Side-chain replacements in an antibody Fv against a lipoyl-binding protein

The target is a lipoyl-binding domain-containing protein from Actinomycetes.

Target sequence (residues cited without a prefix): MADFVIRIPRVSVAVSEAELVELLVESGQHVEEGTPIYVVATEKAEQEVEAGASGTVQWTAAAGGTYDIGVQIGVITS

Starting Fv (heavy chain H: and light chain L:, each numbered sequentially): VH: QVQLVQSGAEVKKPGASVKVSCKASGYTSNRYVMHWVRQAPGQGLEWMGRIYPSVNATKYAPRLQDRVTMTRDTSTSTVYMELSSLRSEDTAVYYCARLDLRPLDKEYWGQGTTVTVSS VL: DVVMTQSPLSLPVTLGQPASISCKSSQSLLTTWGKNKLNWFQQRPGQSPRRLIYEASKRSSGVPDRFSGSGSGTDFTLKISRVEAEDVGVYYCMQTLEFPYTFGQGTRLEIK

The two are predicted to dock like this:
């Protein structure tokens, strides 16, 4: 059983942080790899981010904050 | 079923401000985005900005950023758009819309609010 | 800003005949996942707009199959296979790739 760590993605080379504007699934919900699970925004655009693995999502961050690239915001456990 | 109900028409003088409300009813989800789009008489559509009410995250069109403010009252499921320093060219119908440009979401539009700016 | 250019701006059509509306963007609307962030809206006289097409070619729920969208990158087309009286109105394309989101100028469809 491996955990997949959900981290704020780099949306462009120049951007060091992104705003977590929406969580599309709840903690405890099962997702398949490729399912959109959250939304981040920068000054230029918004981006849906897909699950990197199948499993159960557990969020460790709340929507509404701005986070540095690479900060853990949750985990997917299989 | 979801309905978006906007506040009534407004007549304003140049230099004033207007605050338009958009109340969501029949919907219990706390996860949605609200867009504001305006349309001057006989003209096309202009996107003004959007708000995620649950987290108060806003994004405004740069042309309007100095004059527009979007807010919300989560207890009443209402969002607001305030436009300051009004000019005659701000005369328009103002729509709130849940555009939900993703495949799984449903689209809803308010009925529109006419704002007339005249001297 | 991404500029959206529609043609024609006025489109008189005979009832029952096809109609075609072009929309061109100043930059590609493809995401890195190959999705075109291009939408088509219809606004009937006196009404709020409604979405017809998303992701360039996908019909929204409840939209008749006589409406179809095509194109990719910078060139997009909305087609109506057989125009009906209820199709009178203004049609807008809208890009949602980059802020600010922008609309085309609109195409007014009328029955001649």
């Amino acid at each position: 059983m491996a955990d997949f760590v959900i981290r704020i993605p780099r949306v462009s080379v120049a951007v060091s942080e992104a705003e977590l504007v929406e969580l599309l699934v709840e903690s405890g919900q099962h997702v398949e790899e490729g399912t959109p699970i959250y939304v981040v925004a920068t000054e230029k655009a918004e981006q849906e981010v897909e699950a990197g693995a199948s499993g159960t999502v557990q969020w460790t961050a709340a929507a509404g904050g701005t986070y540095d690239i690479g900060v853990q915001i949750g985990v997917i456990t299989s | 079923q979801v309905q978006l109900v906007q506040s009534g028409a407004e007549v304003k003088k140049p230099g004033a401000s207007v605050k338009v409300s958009c109340k969501a009813s029949g919907y219990t989800s706390n996860r949605y985005v609200m867009h504001w789009v305006r349309q001057a008489p006989g003209q096309g559509l202009e996107w003004m900005g959007r708000i995620y009410p649950s987290v108060n995250a806003t994004k405004y069109a740069p042309r309007l950023q100095d004059r527009v403010t979007m807010t919300r009252d989560t207890s009443t499921s209402t969002v607001y758009m305030e436009l300051s320093s009004l000019r005659s060219e701000d005369t328009a119908v103002y729509y709130c819309a849940r555009l939900d440009l993703r495949p799984l979401d449903k689209e809803y539009w308010g009925q529109g609010t006419t704002v007339t700016v005249s001297s | 800003d991404v500029v959206m250019t529609q043609s024609p701006l006025s489109l008189p059509v005979t009832l029952g005949q096809p109609a075609s509306i072009s929309c061109k963007s100043s930059q590609s609307l493809l995401t890195t996942w190959g999705k075109n962030k291009l939408n088509w809206f219809q606004q009937r006289p006196g009404q709020s707009p409604r979405r017809l097409i998303y992701e360039a070619s996908k019909r929204s729920s409840g939209v008749p199959d006589r409406f179809s969208g095509s194109g990719s990158g910078t060139d997009f087309t909305l087609k109506i296979s057989r125009v009906e009286a209820e199709d009178v109105g203004v049609y807008y394309c809208m890009q949602t790739l980059e802020f600010p989101y922008t609309f085309g100028q609109g195409t007014r469809l009328e029955i001649k």

Every structure and binding outcome here comes from prediction, and none has been measured.

1. How does L:W33Q, in CDR-L1, look for binding? Promising: predicted binding improves. The tryptophan rests against target Q47, whereas the glutamine only grazes Q47 and E48. A smaller, polar side chain may suit this polar stretch of strand better than a bulky ring, although no new bond accounts for the gain. This variant becomes the incumbent, the best design so far and the base for further replacements.

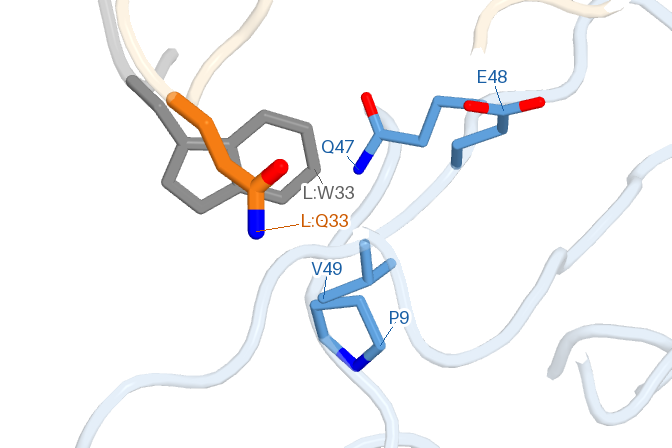
L:W33Q with the old binder laid onto the new pose, showing the old side chain in gray, the new in orange, and target P9, Q47, E48 and V49 in blue. In every panel, a dashed line is a polar contact in that particular model; the text goes by what most predictions agree on, which may be fewer bonds.

2. Relative to the incumbent, would H:V55L with H:A57R, both in CDR-H2, be expected to raise or lower binding? Lower it, most likely. H:V55 touches target V21, A63 and G64, while leucine keeps only V21. Arginine trades the alanine's V21 contact for a salt bridge to E19 and a hydrogen bond to the G64 backbone. Elsewhere, L:T31 gains contact with Q47, but H:R31 loses its bridge to E26. The new polar bonds apparently do not repay the losses, and the pair is dropped.

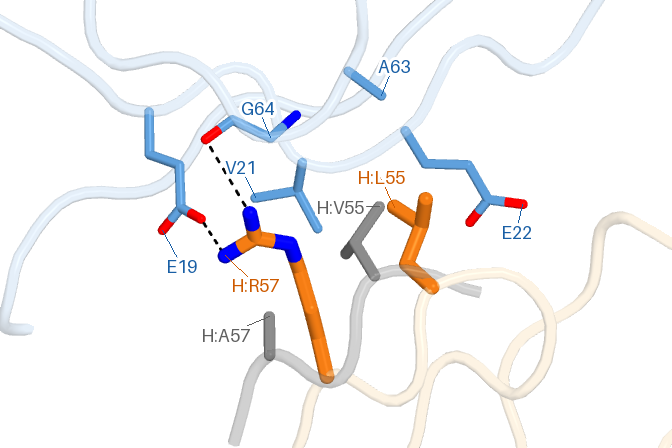
H:V55L and H:A57R beside target E19, V21, E22, A63 and G64.

3. Is H:R31K in CDR-H1, together with L:Q33F, expected to be affinity-enhancing or affinity-reducing? Expected to be neither. Lysine preserves the salt bridge to target E26 and exchanges a hydrogen bond to the L23 backbone for contact with E22. Phenylalanine lies more closely against Q47, while H:R102 loses touch with E48. Keeping the positive charge plausibly limits any disturbance. The incumbent stays.

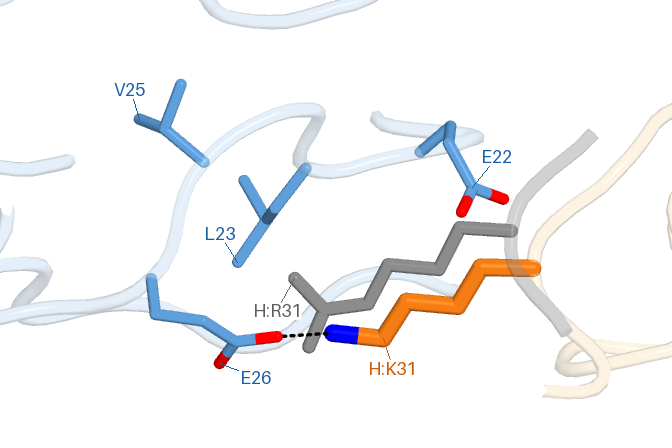
H:R31K with target E22, L23, V25 and E26.

4. How do L:E98D and L:F99I, in CDR-L3, look for binding? Very poor; predicted binding deteriorates sharply. In the incumbent, L:E98 only brushes target K44, but L:F99 lies along K44, A45 and E46 and forms a backbone-to-backbone hydrogen bond with K44. The variant cannot be placed reliably on the target. Losing the flat ring is the likelier cause, though the replacements are not tested apart. Both are discarded.

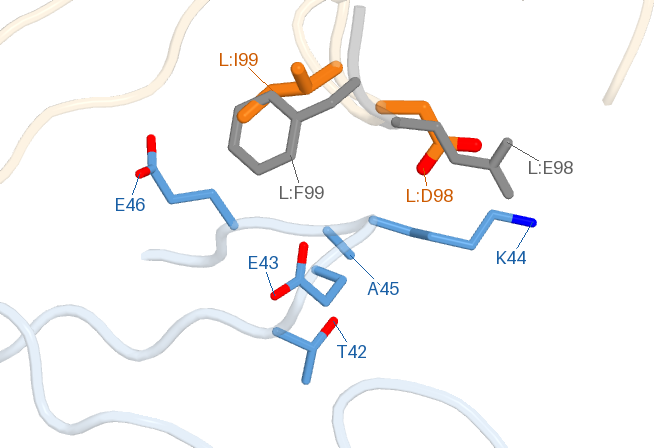
L:F99I and L:E98D with target T42 through E46.

5. Would H:D100E, in CDR-H3, be expected to raise or lower binding? Neither; it would likely leave binding unchanged. Aspartate has no lasting contact with the target, and the longer glutamate brings its negative charge near E48. A new hydrogen bond from H:S54 to E22 may offset that repulsion. The incumbent keeps aspartate.

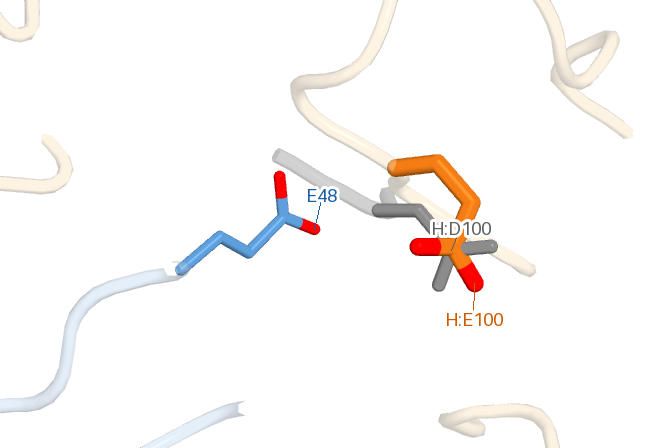
H:D100E near target E48.

6. Is H:R102L in CDR-H3, paired with L:Q33F, expected to enhance or reduce affinity? Expected to do neither. Arginine bridges to target E22 and touches L24 and E48; leucine meets P36 instead. Phenylalanine settles against P9 and Q47. Nearby, H:S54 bonds to E22, H:L101 reaches L24 and L:K37 bridges to E48, while H:Y52 loses E22 and H:V55 loses A63. The arginine's salt bridge seems dispensable, but the incumbent stands.

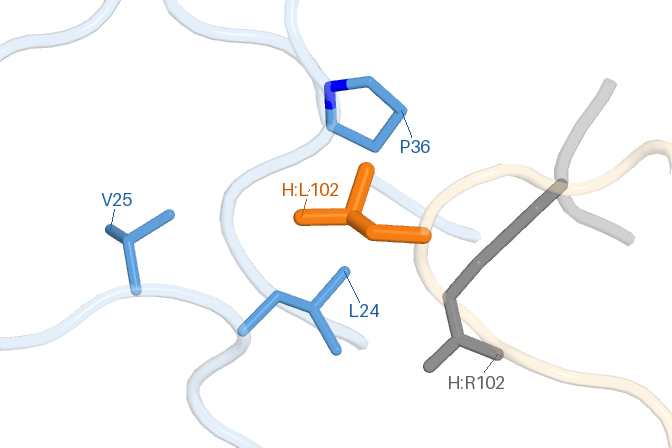
H:R102L with target L24, V25 and P36, the old binder laid onto the new pose.

7. How does H:Y52V in CDR-H2, with L:K35R in CDR-L1, look for binding? Very poor; modelled binding falls steeply. The tyrosine lies against target V21, E22 and E46 and hydrogen-bonds to E46, while L:K35 bridges to E50. No dependable bound arrangement emerges for the variant. Arginine keeps the charge, whereas valine gives up both ring and hydroxyl, so suspicion falls on H:Y52V without proof. Neither is kept.

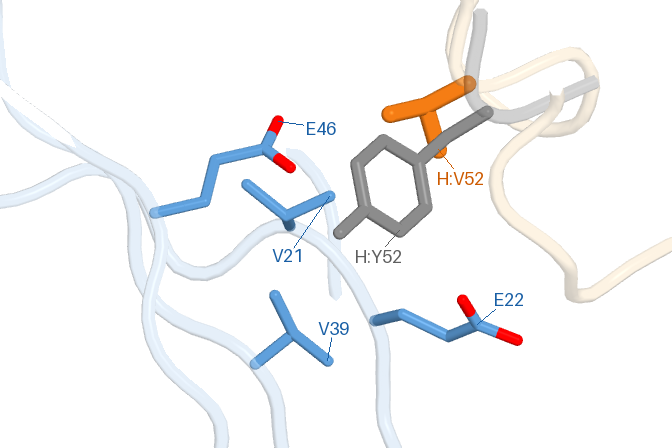
H:Y52V with target V21, E22, V39 and E46.

8. Relative to the incumbent, would H:V55L with H:P103Y, in CDR-H3, be expected to raise or lower binding? Lower it, most likely. Leucine again keeps target V21 and loses A63 and G64. Tyrosine hydrogen-bonds to E22, where proline has no stable contact; H:R31 also bonds to the L24 backbone, and H:R102 meets V39. Both variants containing H:V55L fare worse, which suggests that leucine fits badly, although each carries a second replacement. The pair is dropped.

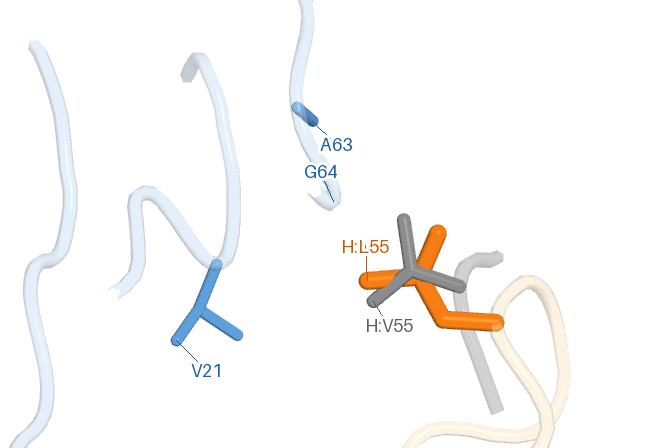
H:V55L with target V21, A63 and G64.

9. Are H:L101F and H:R102L, in CDR-H3, expected to be affinity-enhancing or affinity-reducing? Expected to be neither. Phenylalanine skims target E48 just as H:L101 does, so the ring seems to add little. H:L102 retains E48 but gives up L24 and the E22 salt bridge, while L:K37 gains a bridge to E48 that may compensate. The incumbent remains.

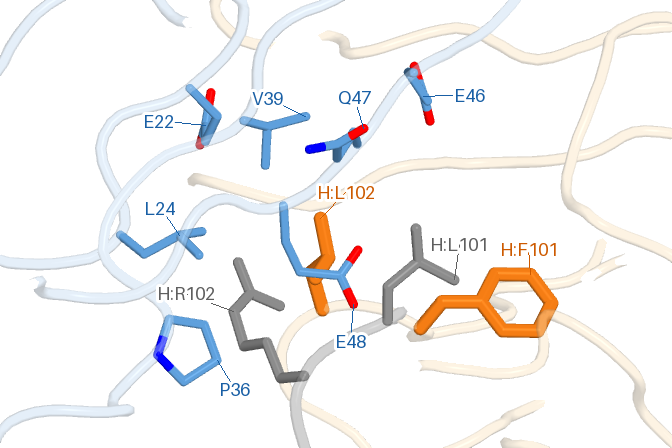
H:R102L and H:L101F with target E22, L24, P36, V39 and E46 through E48.

10. How does H:V55M look for binding? Unremarkable, with predicted binding about the same. Methionine holds target A63 but not V21 or G64. H:S54 gains a hydrogen bond to E22, and H:R102 loses L24. The valine's full set of contacts thus appears unnecessary, and an unbranched, flexible chain may be easier to accommodate than leucine. Valine stays.

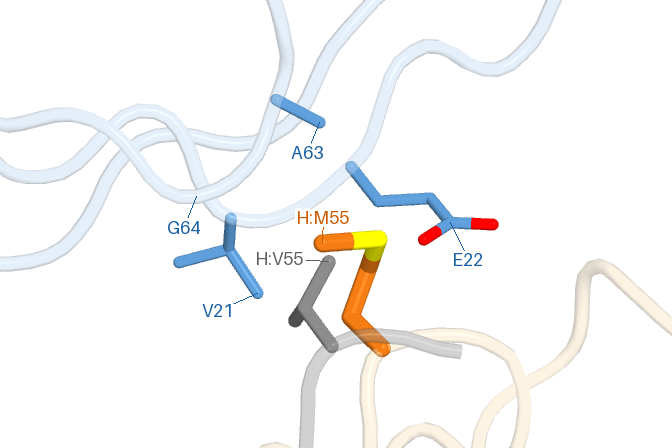
H:V55M with target V21, E22, A63 and G64.

11. Would H:L101K with L:L97V, in CDR-L3, be expected to raise or lower binding? Neither; binding would likely hold level. Lysine makes fuller contact with target E48 than leucine does, yet forms no salt bridge, and either residue at L:97 only grazes A45. Hydrogen bonds appear from H:S54 to E22 and L:T32 to Q47, while H:V55 loses A63 and H:R102 loses E48. The changes seem to cancel, and neither replacement is adopted.

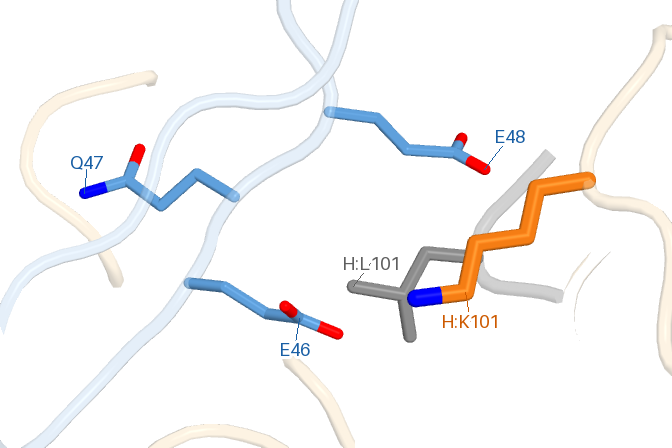
H:L101K beside target E46, Q47 and E48.

12. Is H:P103Q expected to enhance or reduce affinity? Expected to do neither. Neither proline nor glutamine touches the target consistently, and CDR-H3 apparently tolerates losing the proline's rigidity. The incumbent is unchanged.

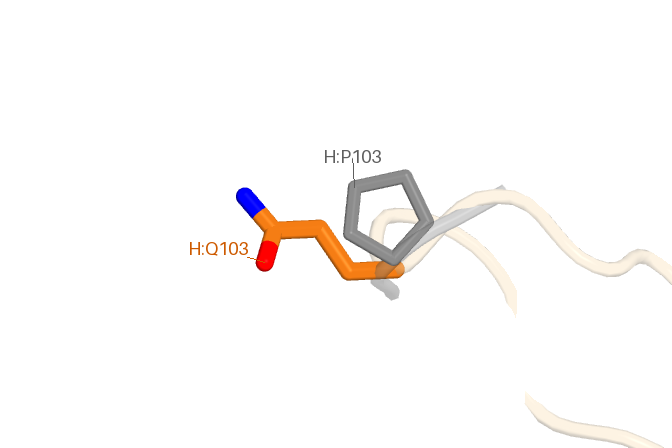
H:P103Q, the old binder laid onto the new pose, with no target residue close enough to draw.

13. How does H:R31K with H:R102I look for binding? Promising: computed binding improves. Lysine again keeps the bridge to target E26, gains E22 and loses the L23 backbone bond. Isoleucine gives up L24 and the E22 bridge, nestles against P36, E48 and E50, and hydrogen-bonds to E48 through its backbone. H:S54 bonds to E22, though H:D100 approaches the like-charged E48. A compact, beta-branched side chain may seat the loop better, but neither replacement is tested alone. Both enter the incumbent.

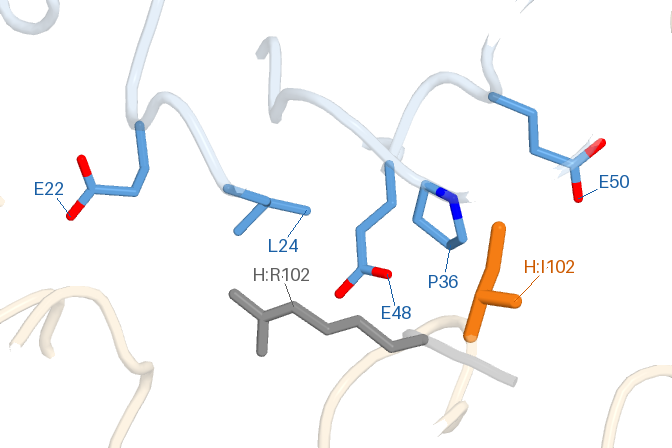
H:R102I with target E22, L24, P36, E48 and E50.

14. Relative to the incumbent, would H:A57N in CDR-H2 with L:T31N in CDR-L1 be expected to raise or lower binding? Raise it, most likely. Alanine hardly reaches target E19 and V21, whereas H:N57 hydrogen-bonds to E19 and rests against V21. L:N31 brushes Q47, where threonine has no lasting contact. H:K31 also bonds to the L23 backbone, and L:T32 to Q47 and the R10 backbone. Short amides may fit these sites well, and either or both could be responsible. Both are carried forward.

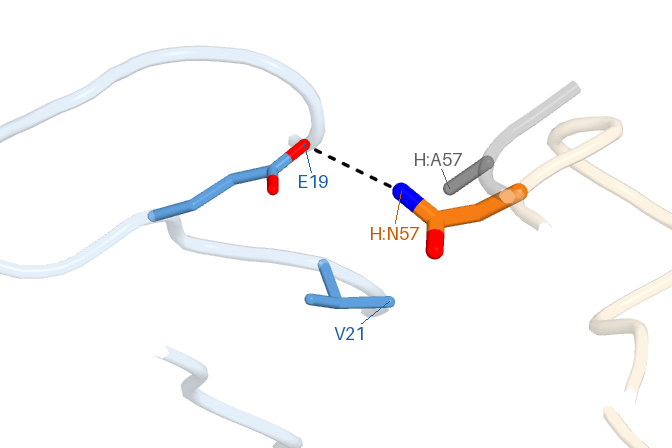
H:A57N with target E19 and V21.

15. Is L:K37M, in CDR-L1, expected to be affinity-enhancing or affinity-reducing? Expected to be enhancing. Neither the incumbent's lysine nor the methionine holds a contact with the target, so contacts do not explain the gain. An uncharged side chain might sit more comfortably among the binder's own loops. This variant becomes the incumbent.

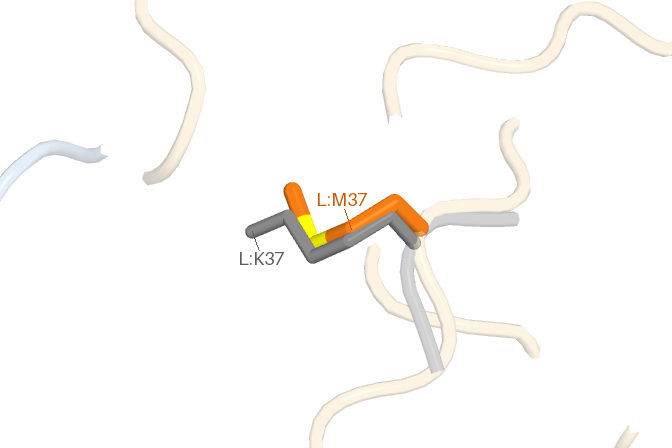
L:K37M, with no target residue close enough to draw.

16. How does H:P103Q with L:Q33F look for binding? Poor; predicted binding deteriorates. H:103 stays clear of the target. L:Q33 lightly touches P9, R10 and Q47, while phenylalanine presses against P9, Q47 and V49. L:N31 gains a hydrogen bond to Q47, but L:T32 loses its own, and H:L101 loses contact with Q47. Since each replacement appears in earlier neutral variants, the ring may disturb an arrangement around Q47 particular to this incumbent. Neither is kept.

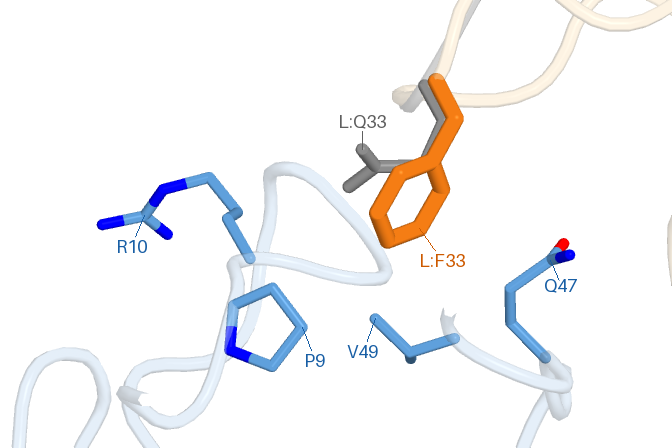
L:Q33F with target P9, R10, Q47 and V49.

17. Would H:Y52E be expected to raise or lower binding? Lower it, most likely, and by a wide margin. Tyrosine spans target V21, E22 and V39; glutamate loses V39 and sets a negative charge beside E22. H:K31 also loses E22, and neither a new backbone bond from H:Y32 to E22 nor contact between H:V55 and G64 makes up the difference. Together with variant 7, this suggests that the ring matters, with repulsion adding to the cost here. Tyrosine stays.

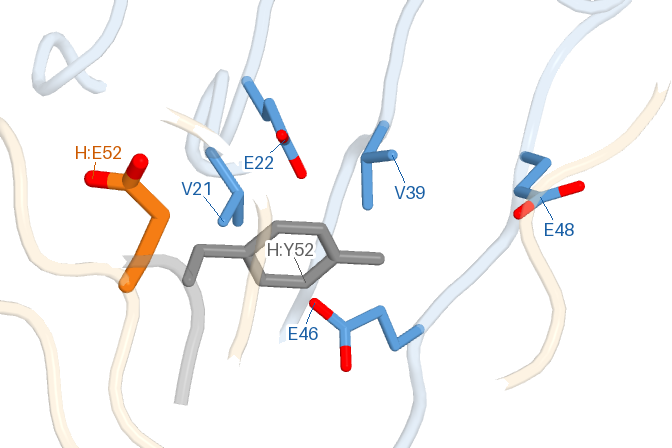
H:Y52E with target V21, E22, V39, E46 and E48.

The best design is variant 15, which is predicted to bind far better than the start. It carries H:R31K, H:A57N, H:R102I, L:T31N, L:W33Q and L:K37M.

Its sequence: VH: QVQLVQSGAEVKKPGASVKVSCKASGYTSNKYVMHWVRQAPGQGLEWMGRIYPSVNNTKYAPRLQDRVTMTRDTSTSTVYMELSSLRSEDTAVYYCARLDLIPLDKEYWGQGTTVTVSS VL: DVVMTQSPLSLPVTLGQPASISCKSSQSLLNTQGKNMLNWFQQRPGQSPRRLIYEASKRSSGVPDRFSGSGSGTDFTLKISRVEAEDVGVYYCMQTLEFPYTFGQGTRLEIK

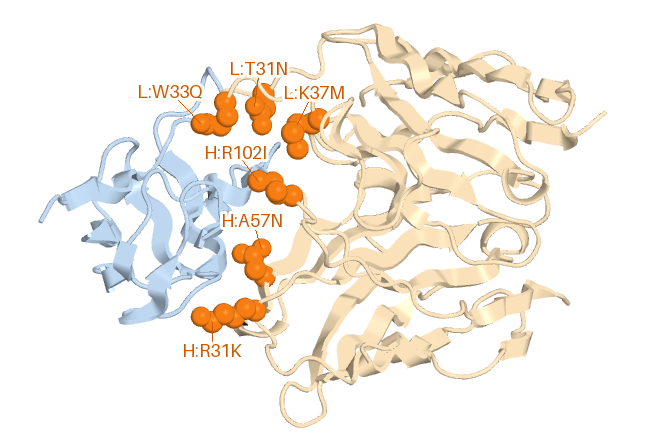
The whole final complex, with the target in pale blue, the binder in pale orange and side chains that differ from the start as orange spheres.

Against this glutamate-rich surface, the predictions favor keeping two aromatic anchors: H:Y52 over target V21, E22 and V39, and L:F99 along K44 to E46. Around them, positive side chains pair with particular acids, H:K31 with E26, H:R50 with E46 and L:K35 with E50. Neutral polar groups supply hydrogen bonds, from H:S54 to E22, H:N57 to E19, L:T32 to R10 and Q47, and L:Y101 to E46. In CDR-H3, the aliphatic H:L101 and H:I102 cover P36 and the strand around E48, and both bond to E48 through their backbones. Glutamine is preferred over tryptophan at L:33, and methionine over lysine at L:37.

The predictions most clearly disfavor an acid at H:52. On the weaker evidence of paired replacements, they also argue against trading either aromatic anchor for an aliphatic residue, against leucine at H:55, and against phenylalanine at L:33 once the contacts around Q47 have formed. Although the site is acidic, the variants that add positive charge at H:57 or H:101 bring no predicted gain.